A binder at this site has to cover greasy and aromatic side chains while satisfying the amides, charges and backbone groups beside them. The target, an IPExxxVDY family protein from Bacteroidota, presents this mixture along a helix, a loop and neighbouring strands. All structures and outcomes here were computed, with no binding measurements behind them.

Target sequence: MAKHVLNTSEDDFDFILIGLVCLENQYHIINAVNDALKINLCLSDFLPFNLKDGKLFKFSLYSFLDEELGIDYHLIPNTSNFDEPDPTENRTNDLFASVDVDESVKLIKELPKTDYFILLKGEDLHNYQFKIIDKLKTIPEMIQVQSIEAKELGSKRNLIF

Starting minibinder, 65 residues: MKKFNDYEVTEKEFEEIIKELIKEYKVYKAQKDIPDKKDEEVYQIPFKDKEGNQKSYIFIVKKEQ

Predicted complex (target, then binder):
């Protein structure tokens, strides 16, 4: 695990976590989620994931704030997108020649079958959670939509962003 | 705007889609994402529809040749 959070509390996990299992790539799913929920998830950040051997993997983070309801939506893949190594001037990495460029990593290793996560942040989320899950289930490409208890995950600190 | 049910497009198709979007809507600067394959590019195109709603579509653009 490349990410380290110096100080966390139980309040850092005060969000709703939804796991998605689906057959389509992340870009198609983002378009479908935006349509189903009537929201506009947009690419907002790349979360870096540095392995010990110098490999760099990034997770594309899509975000949308519904200001009327106070709900902050996030969508992130469980599998990293490929990215080229950062061409830094002072690197000493000699392991590049043996690396398989098709490798990927999981954001949450404990859930290997989950393809994407949606996080909901805000106040009174309980009032909206099941309605949002029901809408996500209407997406034809969606195999499973499951609420997940983030606090029970070993890799849970990867969800703090 | 026409509904684009096929988000996987060639470069030529993408150019025509952008041309149509610009004619009908206020289109904003595209966001580029990391593709799944090296022979692709991924763009999210933000725009404002005729009702004033901020929307976007993500296109997977296949490089020809």
């Amino acid at each position: 695990m490349a990410k380290h959070v110096l100080n966390t509390s139980e309040d850092d996990f005060d969000f709703i976590l939804i796991g998605l299992v689906c057959l389509e790539n992340q870009y198609h799913i983002i378009n479908a989620v935006n349509d189903a929920l009537k929201i506009n998830l947009c690419l907002s950040d790349f979360l870096p994931f540095n392995l010990k051997d110098g490999k760099l993997f990034k997770f594309s983070l899509y975000s949308f704030l519904d200001e009327e309801l106070g709900i902050d939506y996030h969508l992130i893949p469980n599998t990293s997108n490929f990215d080229e190594p950062d061409p830094t001037e002072n690197r000493t990495n000699d392991l590049f020649a043996s690396v398989d460029v098709d490798e990927s990593v999981k954001l949450i290793k404990e859930l290997p079958k989950t393809d994407y996560f949606i996080l909901l942040k805000g106040e009174d989320l309980h009032n909206y959670q099941f309605k949002i899950i029901d809408k996500l289930k209407t997406i034809p490409e969606m195999i499973q939509v499951q609420s997940i208890e983030a606090k029970e995950l070993g890799s849970k600190r990867n969800l703090i962003f | 705007m026409k509904k684009f049910n096929d988000y996987e497009v060639t470069e030529k198709e993408f150019e025509e889609i952008i041309k149509e979007l610009i004619k009908e809507y206020k289109v904003y600067k595209a966001q580029k994402d990391i593709p799944d394959k090296k022979d692709e590019e991924v763009y999210q195109i933000p725009f404002k529809d005729k009702e004033g709603n901020q929307k976007s579509y993500i296109f997977i653009v296949k490089k020809e040749q």

In the starting model, binder Val42, Ile58 and Ile60 gathered around target Tyr27, as did the binder loop carrying Asp33, Ile34 and Asp36. Binder Gln44 and Ser56 supplied hydrogen bonds nearby. Each variant was built on and compared with the template, meaning the best design up to that point.

## Ile45→Phe

Versus the template, Ile45→Phe was predicted to bind far worse. Binder Ile45, on the first strand, had no steady contact with the target, yet the phenylalanine variant could not be placed with confidence. The contacts did not explain this, although a larger ring may have disturbed the binder's own packing.

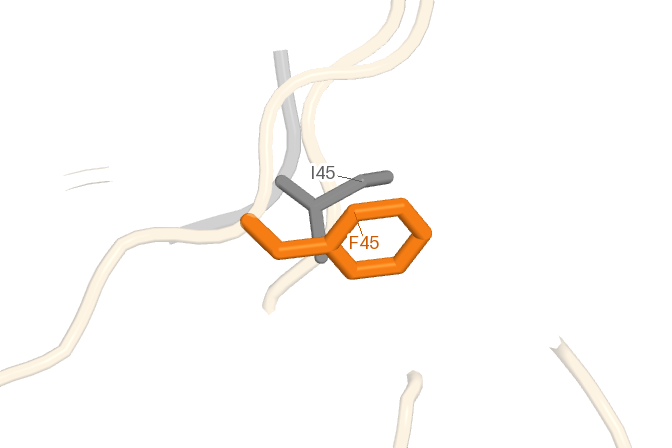
Ile45→Phe laid onto the template's pose, with the old side chain gray and the new one orange; target residues, blue in other close-ups, are too distant to appear. The close-ups each come from a single predicted structure, whose polar contacts are dashed; the discussion ignores those that don't recur across predictions.

## Gln44→Tyr

Swapping in Gln44→Tyr left a far weaker predicted binder. From the first strand, glutamine had hydrogen-bonded to the backbone of target Leu41 and Leu43 and rested against target Cys42. With tyrosine, no reliable binding arrangement emerged. A bulky phenol probably could not reproduce the way a slim amide meets backbone groups.

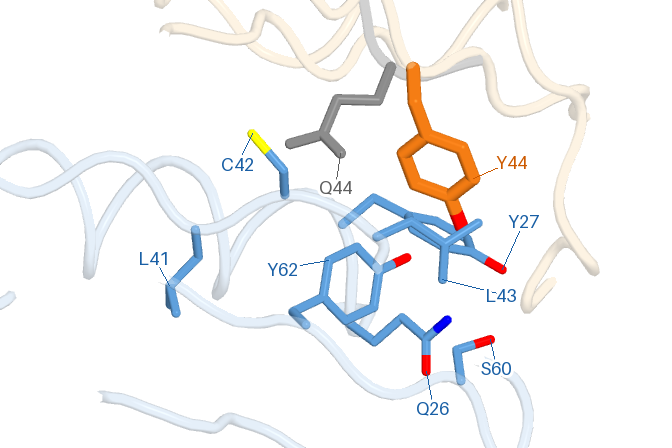
Gln44→Tyr, with target residues including Leu41, Cys42 and Leu43.

## Tyr7→Gln and Tyr57→Asp

Modelling placed Tyr7→Gln with Tyr57→Asp far below the template. Binder Tyr7, in a loop, had leaned on target Asn31, which binder Tyr57 on the second strand only grazed. The variant's position on the target was uncertain. Losing two rings, or bringing a carboxylate near target Asp35, could have been responsible.

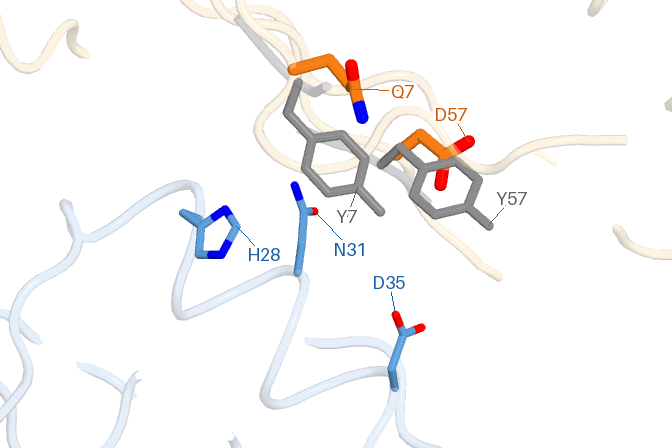
Tyr7→Gln and Tyr57→Asp overlaid on the template's pose, near target His28, Asn31 and Asp35.

## Lys32→Ile and Gln44→Tyr

In the presence of Lys32→Ile and Gln44→Tyr, computed binding appeared greatly diminished. The binder's loop lysine had only brushed target Leu43 and Phe46, whereas its glutamine had gripped the target backbone. No dependable complex was found. Since Gln44→Tyr alone had done similar damage, the extra hydrophobic residue evidently offered no rescue.

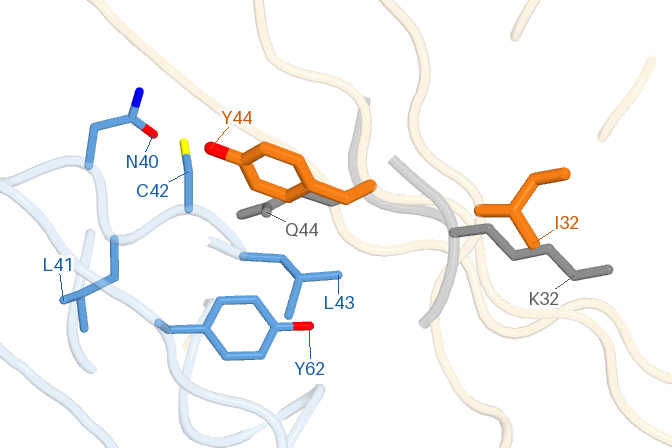
Gln44→Tyr and Lys32→Ile on the template's pose, beside target Leu41, Cys42 and Leu43.

## Ile58→Asn

Under Ile58→Asn, the predicted interface became far weaker. This second-strand isoleucine had nestled against target Tyr27, Ile30 and Tyr62 and made a backbone hydrogen bond to target Asn31. The variant had no convincing placement. Asparagine is similar in size but polar, which suggested that this patch needed a hydrophobic partner.

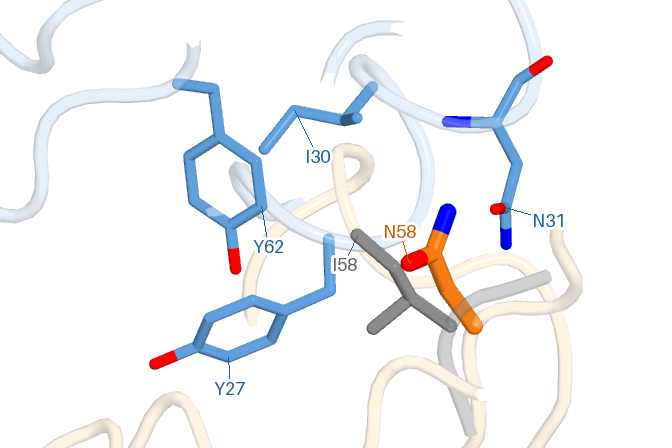
Ile58→Asn on the template's pose, among target Tyr27, Ile30, Asn31 and Tyr62.

## Ile34→Lys and Ile58→Tyr

Compared with the template, Ile34→Lys with Ile58→Tyr was expected to bind worse. Binder Ile34 had lain against target Phe46, Asn81 and Asp83, with a backbone hydrogen bond to target Tyr27. The new complex was too uncertain to assign contacts. Either a charge beside target Phe46 or crowding at binder position 58 might account for the loss.

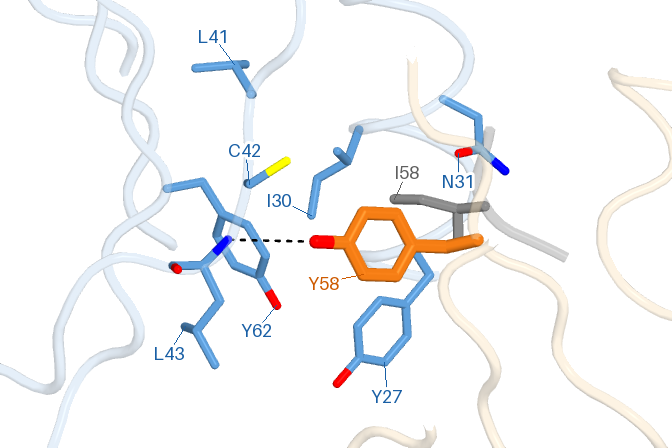
Ile58→Tyr, with target residues including Tyr27, Ile30 and Tyr62.

## Val42→Met and Ser56→Phe

Introducing Val42→Met and Ser56→Phe gave a much weaker binder in the prediction. The first-strand valine had touched target Tyr27, and the second-strand serine had bonded to target Asn40 through both backbone and side chain. No trustworthy pose remained. Both replacements added bulk and phenylalanine removed a hydroxyl, but their effects were not separated.

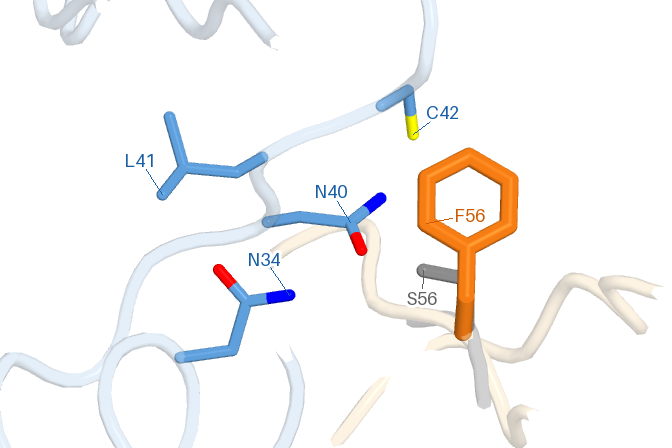
Ser56→Phe superimposed on the template's pose, near target Asn34, Asn40, Leu41 and Cys42.

## Ile18→Leu, Gln31→Lys, Asp33→Phe and Ile58→Phe

The calculation ranked Ile18→Leu, Gln31→Lys, Asp33→Phe and Ile58→Phe together far below the template. The binder's helical Ile18 had no steady target contact, and its loop Gln31 only skimmed target Leu43. Binder Asp33 had contacted target Tyr27 and Leu43 and hydrogen-bonded to target Ser60 and Tyr62. The variant did not dock convincingly, perhaps because two new rings crowded one patch, though no single mutation could be blamed.

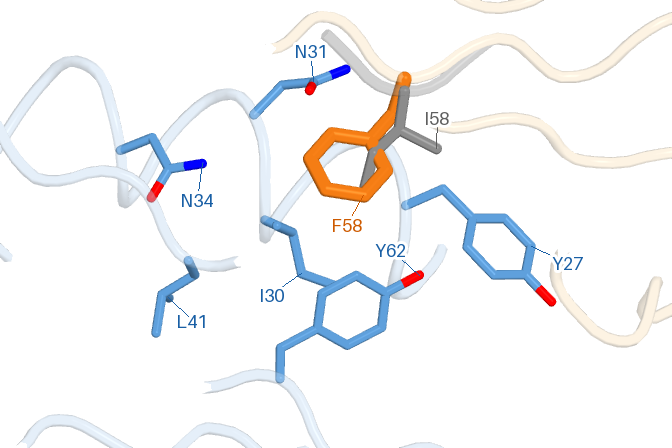
Ile58→Phe on the template's pose, with target residues including Tyr27, Ile30 and Tyr62.

## Tyr7→Leu and Asp33→Arg

With Tyr7→Leu and Asp33→Arg present, predicted binding appeared sharply reduced. The binder gave up a ring against target Asn31 and a carboxylate that had accepted hydrogen bonds from target Ser60 and Tyr62, and its placement became unreliable. Arginine's side chain cannot accept those bonds, but the leucine may also have contributed.

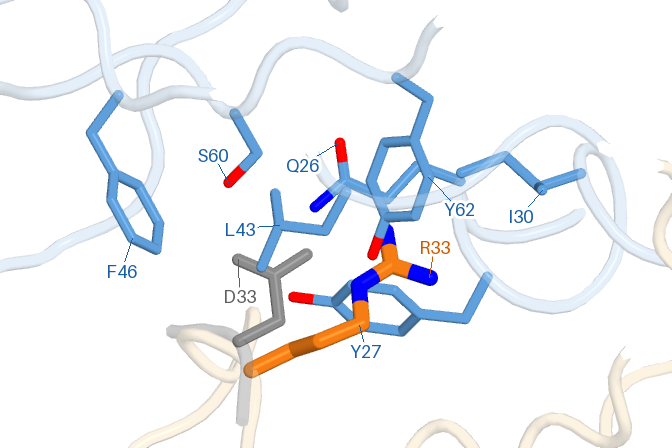
Asp33→Arg overlaid on the template's pose, near target Tyr27, Leu43, Ser60 and Tyr62.

## Ile58→Gln and Ile60→Tyr

Under Ile58→Gln and Ile60→Tyr, the modelled interface became much weaker. Both second-strand isoleucines had pressed against target Tyr27, and no well-defined complex survived their replacement. Added polarity at binder position 58 was a plausible cause, given the asparagine result, with extra bulk at position 60 another.

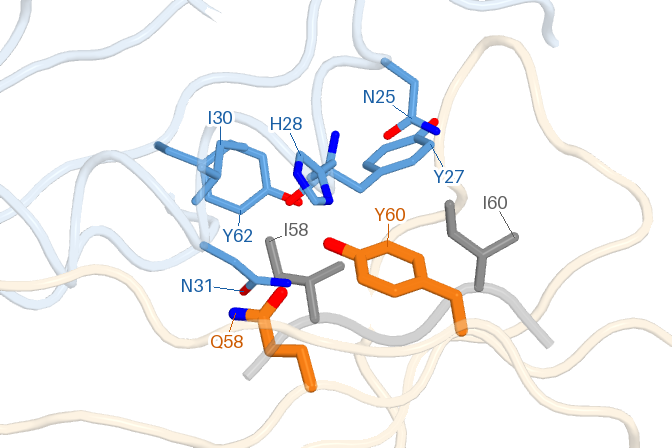
Ile58→Gln and Ile60→Tyr on the template's pose, beside target Tyr27, His28, Ile30 and Tyr62.

## Asn5→Glu, Ile34→Pro, Lys55→Arg and Tyr57→Arg

Versus the template, the combination of Asn5→Glu, Ile34→Pro, Lys55→Arg and Tyr57→Arg was predicted to bind better, and it became the new template. Where tyrosine had scarcely reached target Asn31, binder Arg57 lay against it and formed a salt bridge with target Asp35. Binder Pro34 kept the backbone bond to target Tyr27 and the contact with target Phe46, exchanging target Asn81 and Asp83 for Leu43. Binder position 55, which had grazed target Asn40, now sat near the like charge of target Lys38. Binder loop position 5 had no steady contact either way.

The pose also shifted. Binder Tyr7 met target His28, while binder Asp33, Gln44 and Ile58 lost their links to target Ser60, Leu43 and Tyr62, respectively. The salt bridge and a proline-stiffened loop were plausible benefits, but this variant isolated neither.

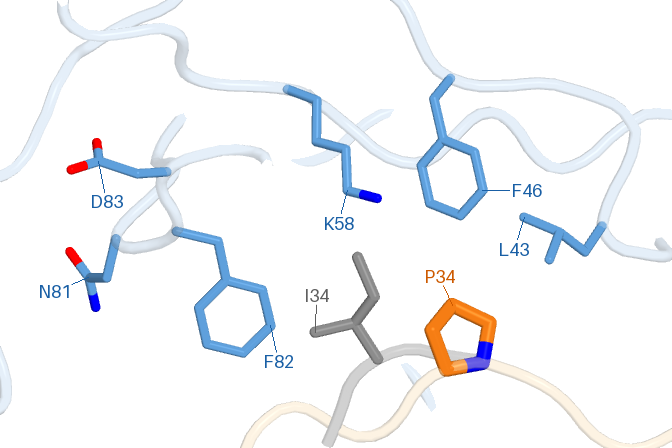
Ile34→Pro, with target residues including Leu43, Phe46, Asn81 and Asp83.

## Gln31→Lys

Swapping in Gln31→Lys produced a stronger predicted binder, and the mutation was carried forward. The loop glutamine had made only glancing contact with target Leu43, and lysine had no steady partner in this model. The contacts therefore left the gain unexplained.

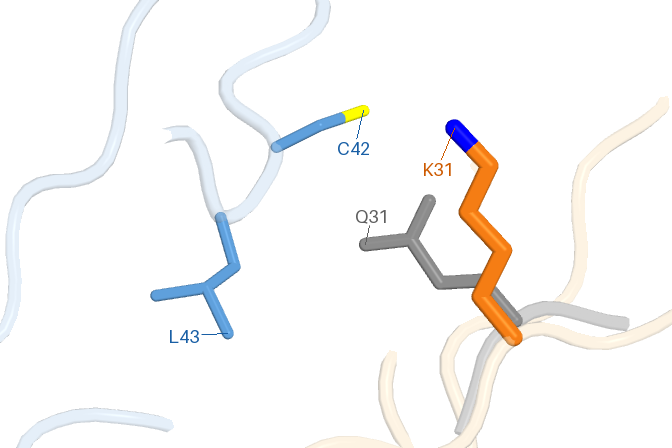
Gln31→Lys beside target Cys42 and Leu43.

## Arg57→Met

Computed against the target, Arg57→Met fell far below the template. Arginine had covered target Asn31 and paired with target Asp35, whereas the methionine variant could not be positioned reliably. Methionine keeps a long, flexible chain but has no charge, which pointed to the salt bridge as an important support for this pose.

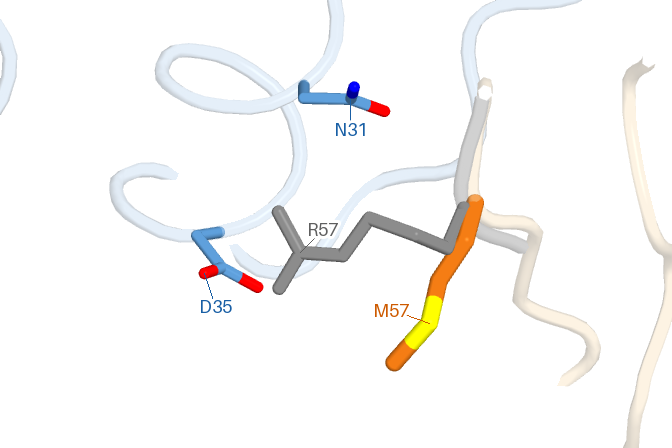
Arg57→Met beside target Asn31 and Asp35.

## Asp33→Arg

In the presence of Asp33→Arg, modelled binding appeared greatly diminished. Aspartate had touched target Leu43 and hydrogen-bonded to target Tyr62. Arginine lay against target Tyr27 and Leu43 without that bond, and binder Pro34 lost contact with target Leu43. A large cation was probably costly to accommodate among these largely nonpolar side chains.

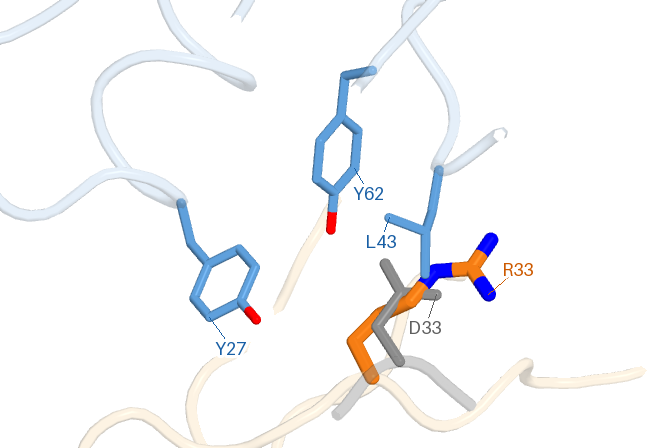
Asp33→Arg among target Tyr27, Leu43 and Tyr62.

## Glu8→Asp, Gln44→Lys, Arg55→Gln and Arg57→Trp

Under Glu8→Asp, Gln44→Lys, Arg55→Gln and Arg57→Trp, the interface was predicted to become far weaker. The binder's loop Glu8 had only brushed target Asn25, but its Gln44 had bonded to the backbone of target Leu41, its Arg55 had rested on target Lys38, and its Arg57 had paired with target Asp35. No credible pose emerged. Disrupting the backbone bond and salt bridge together was a likely cause, though individual shares remained unknown.

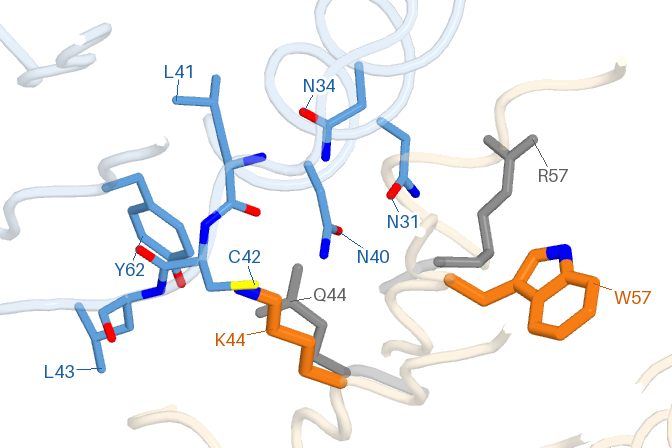
Gln44→Lys and Arg57→Trp on the template's pose, with target residues including Asn31, Leu41 and Cys42.

## Arg55→Asn and Ile58→Ser

Relative to the template, Arg55→Asn with Ile58→Ser was expected to bind far worse. Both mutations shortened second-strand side chains, one formerly against target Lys38 and the other against target Tyr27 and Ile30. The binding geometry was left unresolved. This again fitted a need for hydrophobic surface at binder position 58, without clearing the other mutation.

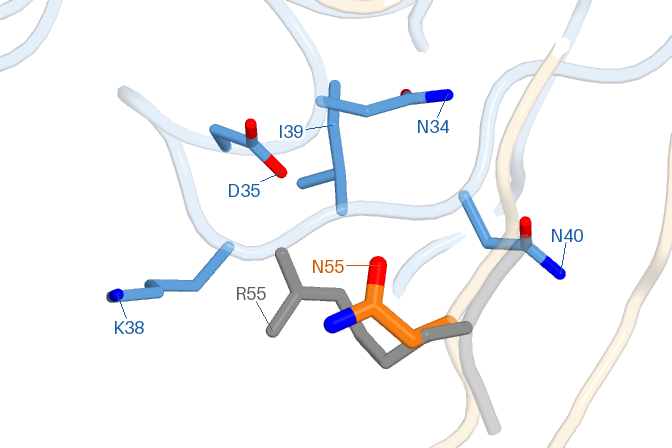
Arg55→Asn superimposed on the template's pose, near target Asp35, Lys38 and Asn40.

## Ile22→Lys and Asp33→Leu

Bringing in Ile22→Lys and Asp33→Leu made a stronger predicted binder, which became the template. Binder position 22, in the helix, had no steady target contact before or after. Binder Leu33 gave up the hydrogen bond to target Tyr62 and settled against target Tyr27 and Leu43. Meanwhile binder Pro34 lost target Leu43, and binder Asp36 lost target Tyr27.

Arginine had reached the same partners as leucine with the opposite result, suggesting that a compact, uncharged side chain suited them better. A contribution from binder Lys22 could not be excluded.

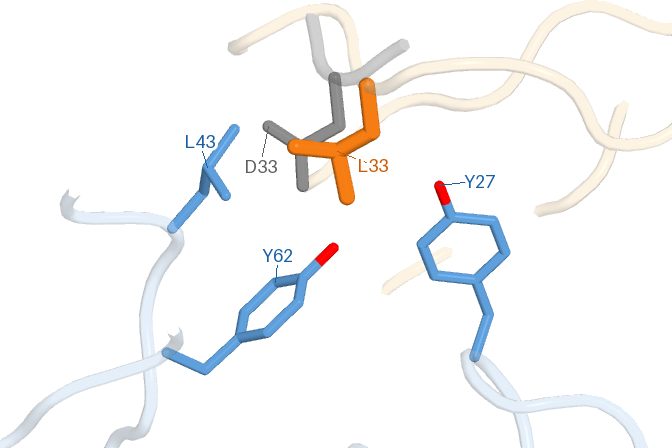
Asp33→Leu among target Tyr27, Leu43 and Tyr62.

## Tyr7→Phe

The prediction placed Tyr7→Phe about level with the template, so tyrosine was retained. Either ring rested against target His28, implying that the hydroxyl added little in this pose.

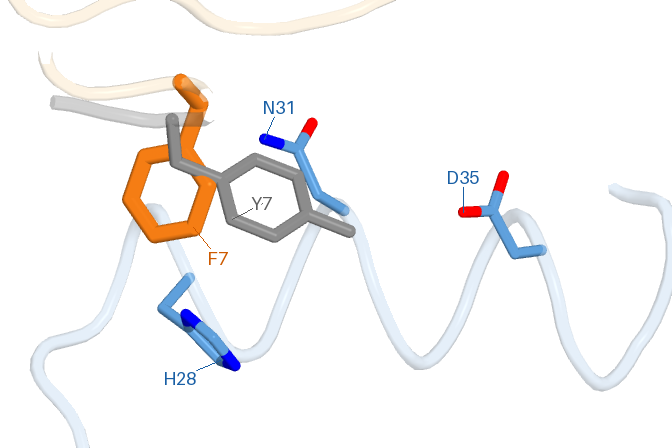
Tyr7→Phe beside target His28, Asn31 and Asp35.

## The resulting design

The best design carried Asn5→Glu, Ile22→Lys, Gln31→Lys, Asp33→Leu, Ile34→Pro, Lys55→Arg and Tyr57→Arg. It was predicted to bind far better than the start, with a confidently modelled interface.

Final sequence: MKKFEDYEVTEKEFEEIIKELKKEYKVYKAKKLPPDKKDEEVYQIPFKDKEGNQRSRIFIVKKEQ

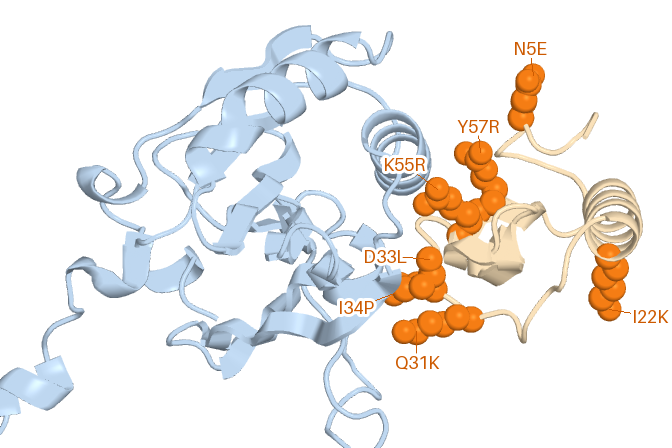
The final complex, with the target pale blue, the binder pale orange and the side chains that differ from the start as orange spheres.

## What this target wants

The predictions favored aliphatic cover for target Tyr27, Ile30 and Leu43, supplied by binder Leu33, Val42, Ile58 and Ile60, with binder Pro34 against target Phe46. Every variant that replaced binder Ile58 lost ground, although only asparagine was tested alone.

Around that patch, they favored well-matched polar groups: the amide of binder Gln44 for the backbone of target Leu41, the small hydroxyl of binder Ser56 for target Asn40, and the positive charge of binder Arg57 for target Asp35. In the final model, binder Lys31 and Arg55 also bonded to the backbone of target Leu43 and Lys38, respectively. Either tyrosine or phenylalanine served at binder position 7.

The clearest things to avoid in the binder, by these predictions, were a polar residue at position 58, tyrosine at 44, phenylalanine at 45, arginine at 33 and removal of the charge at 57. Bulkier residues at 42, 56 and 60 were also disfavored, but were tested only in combinations.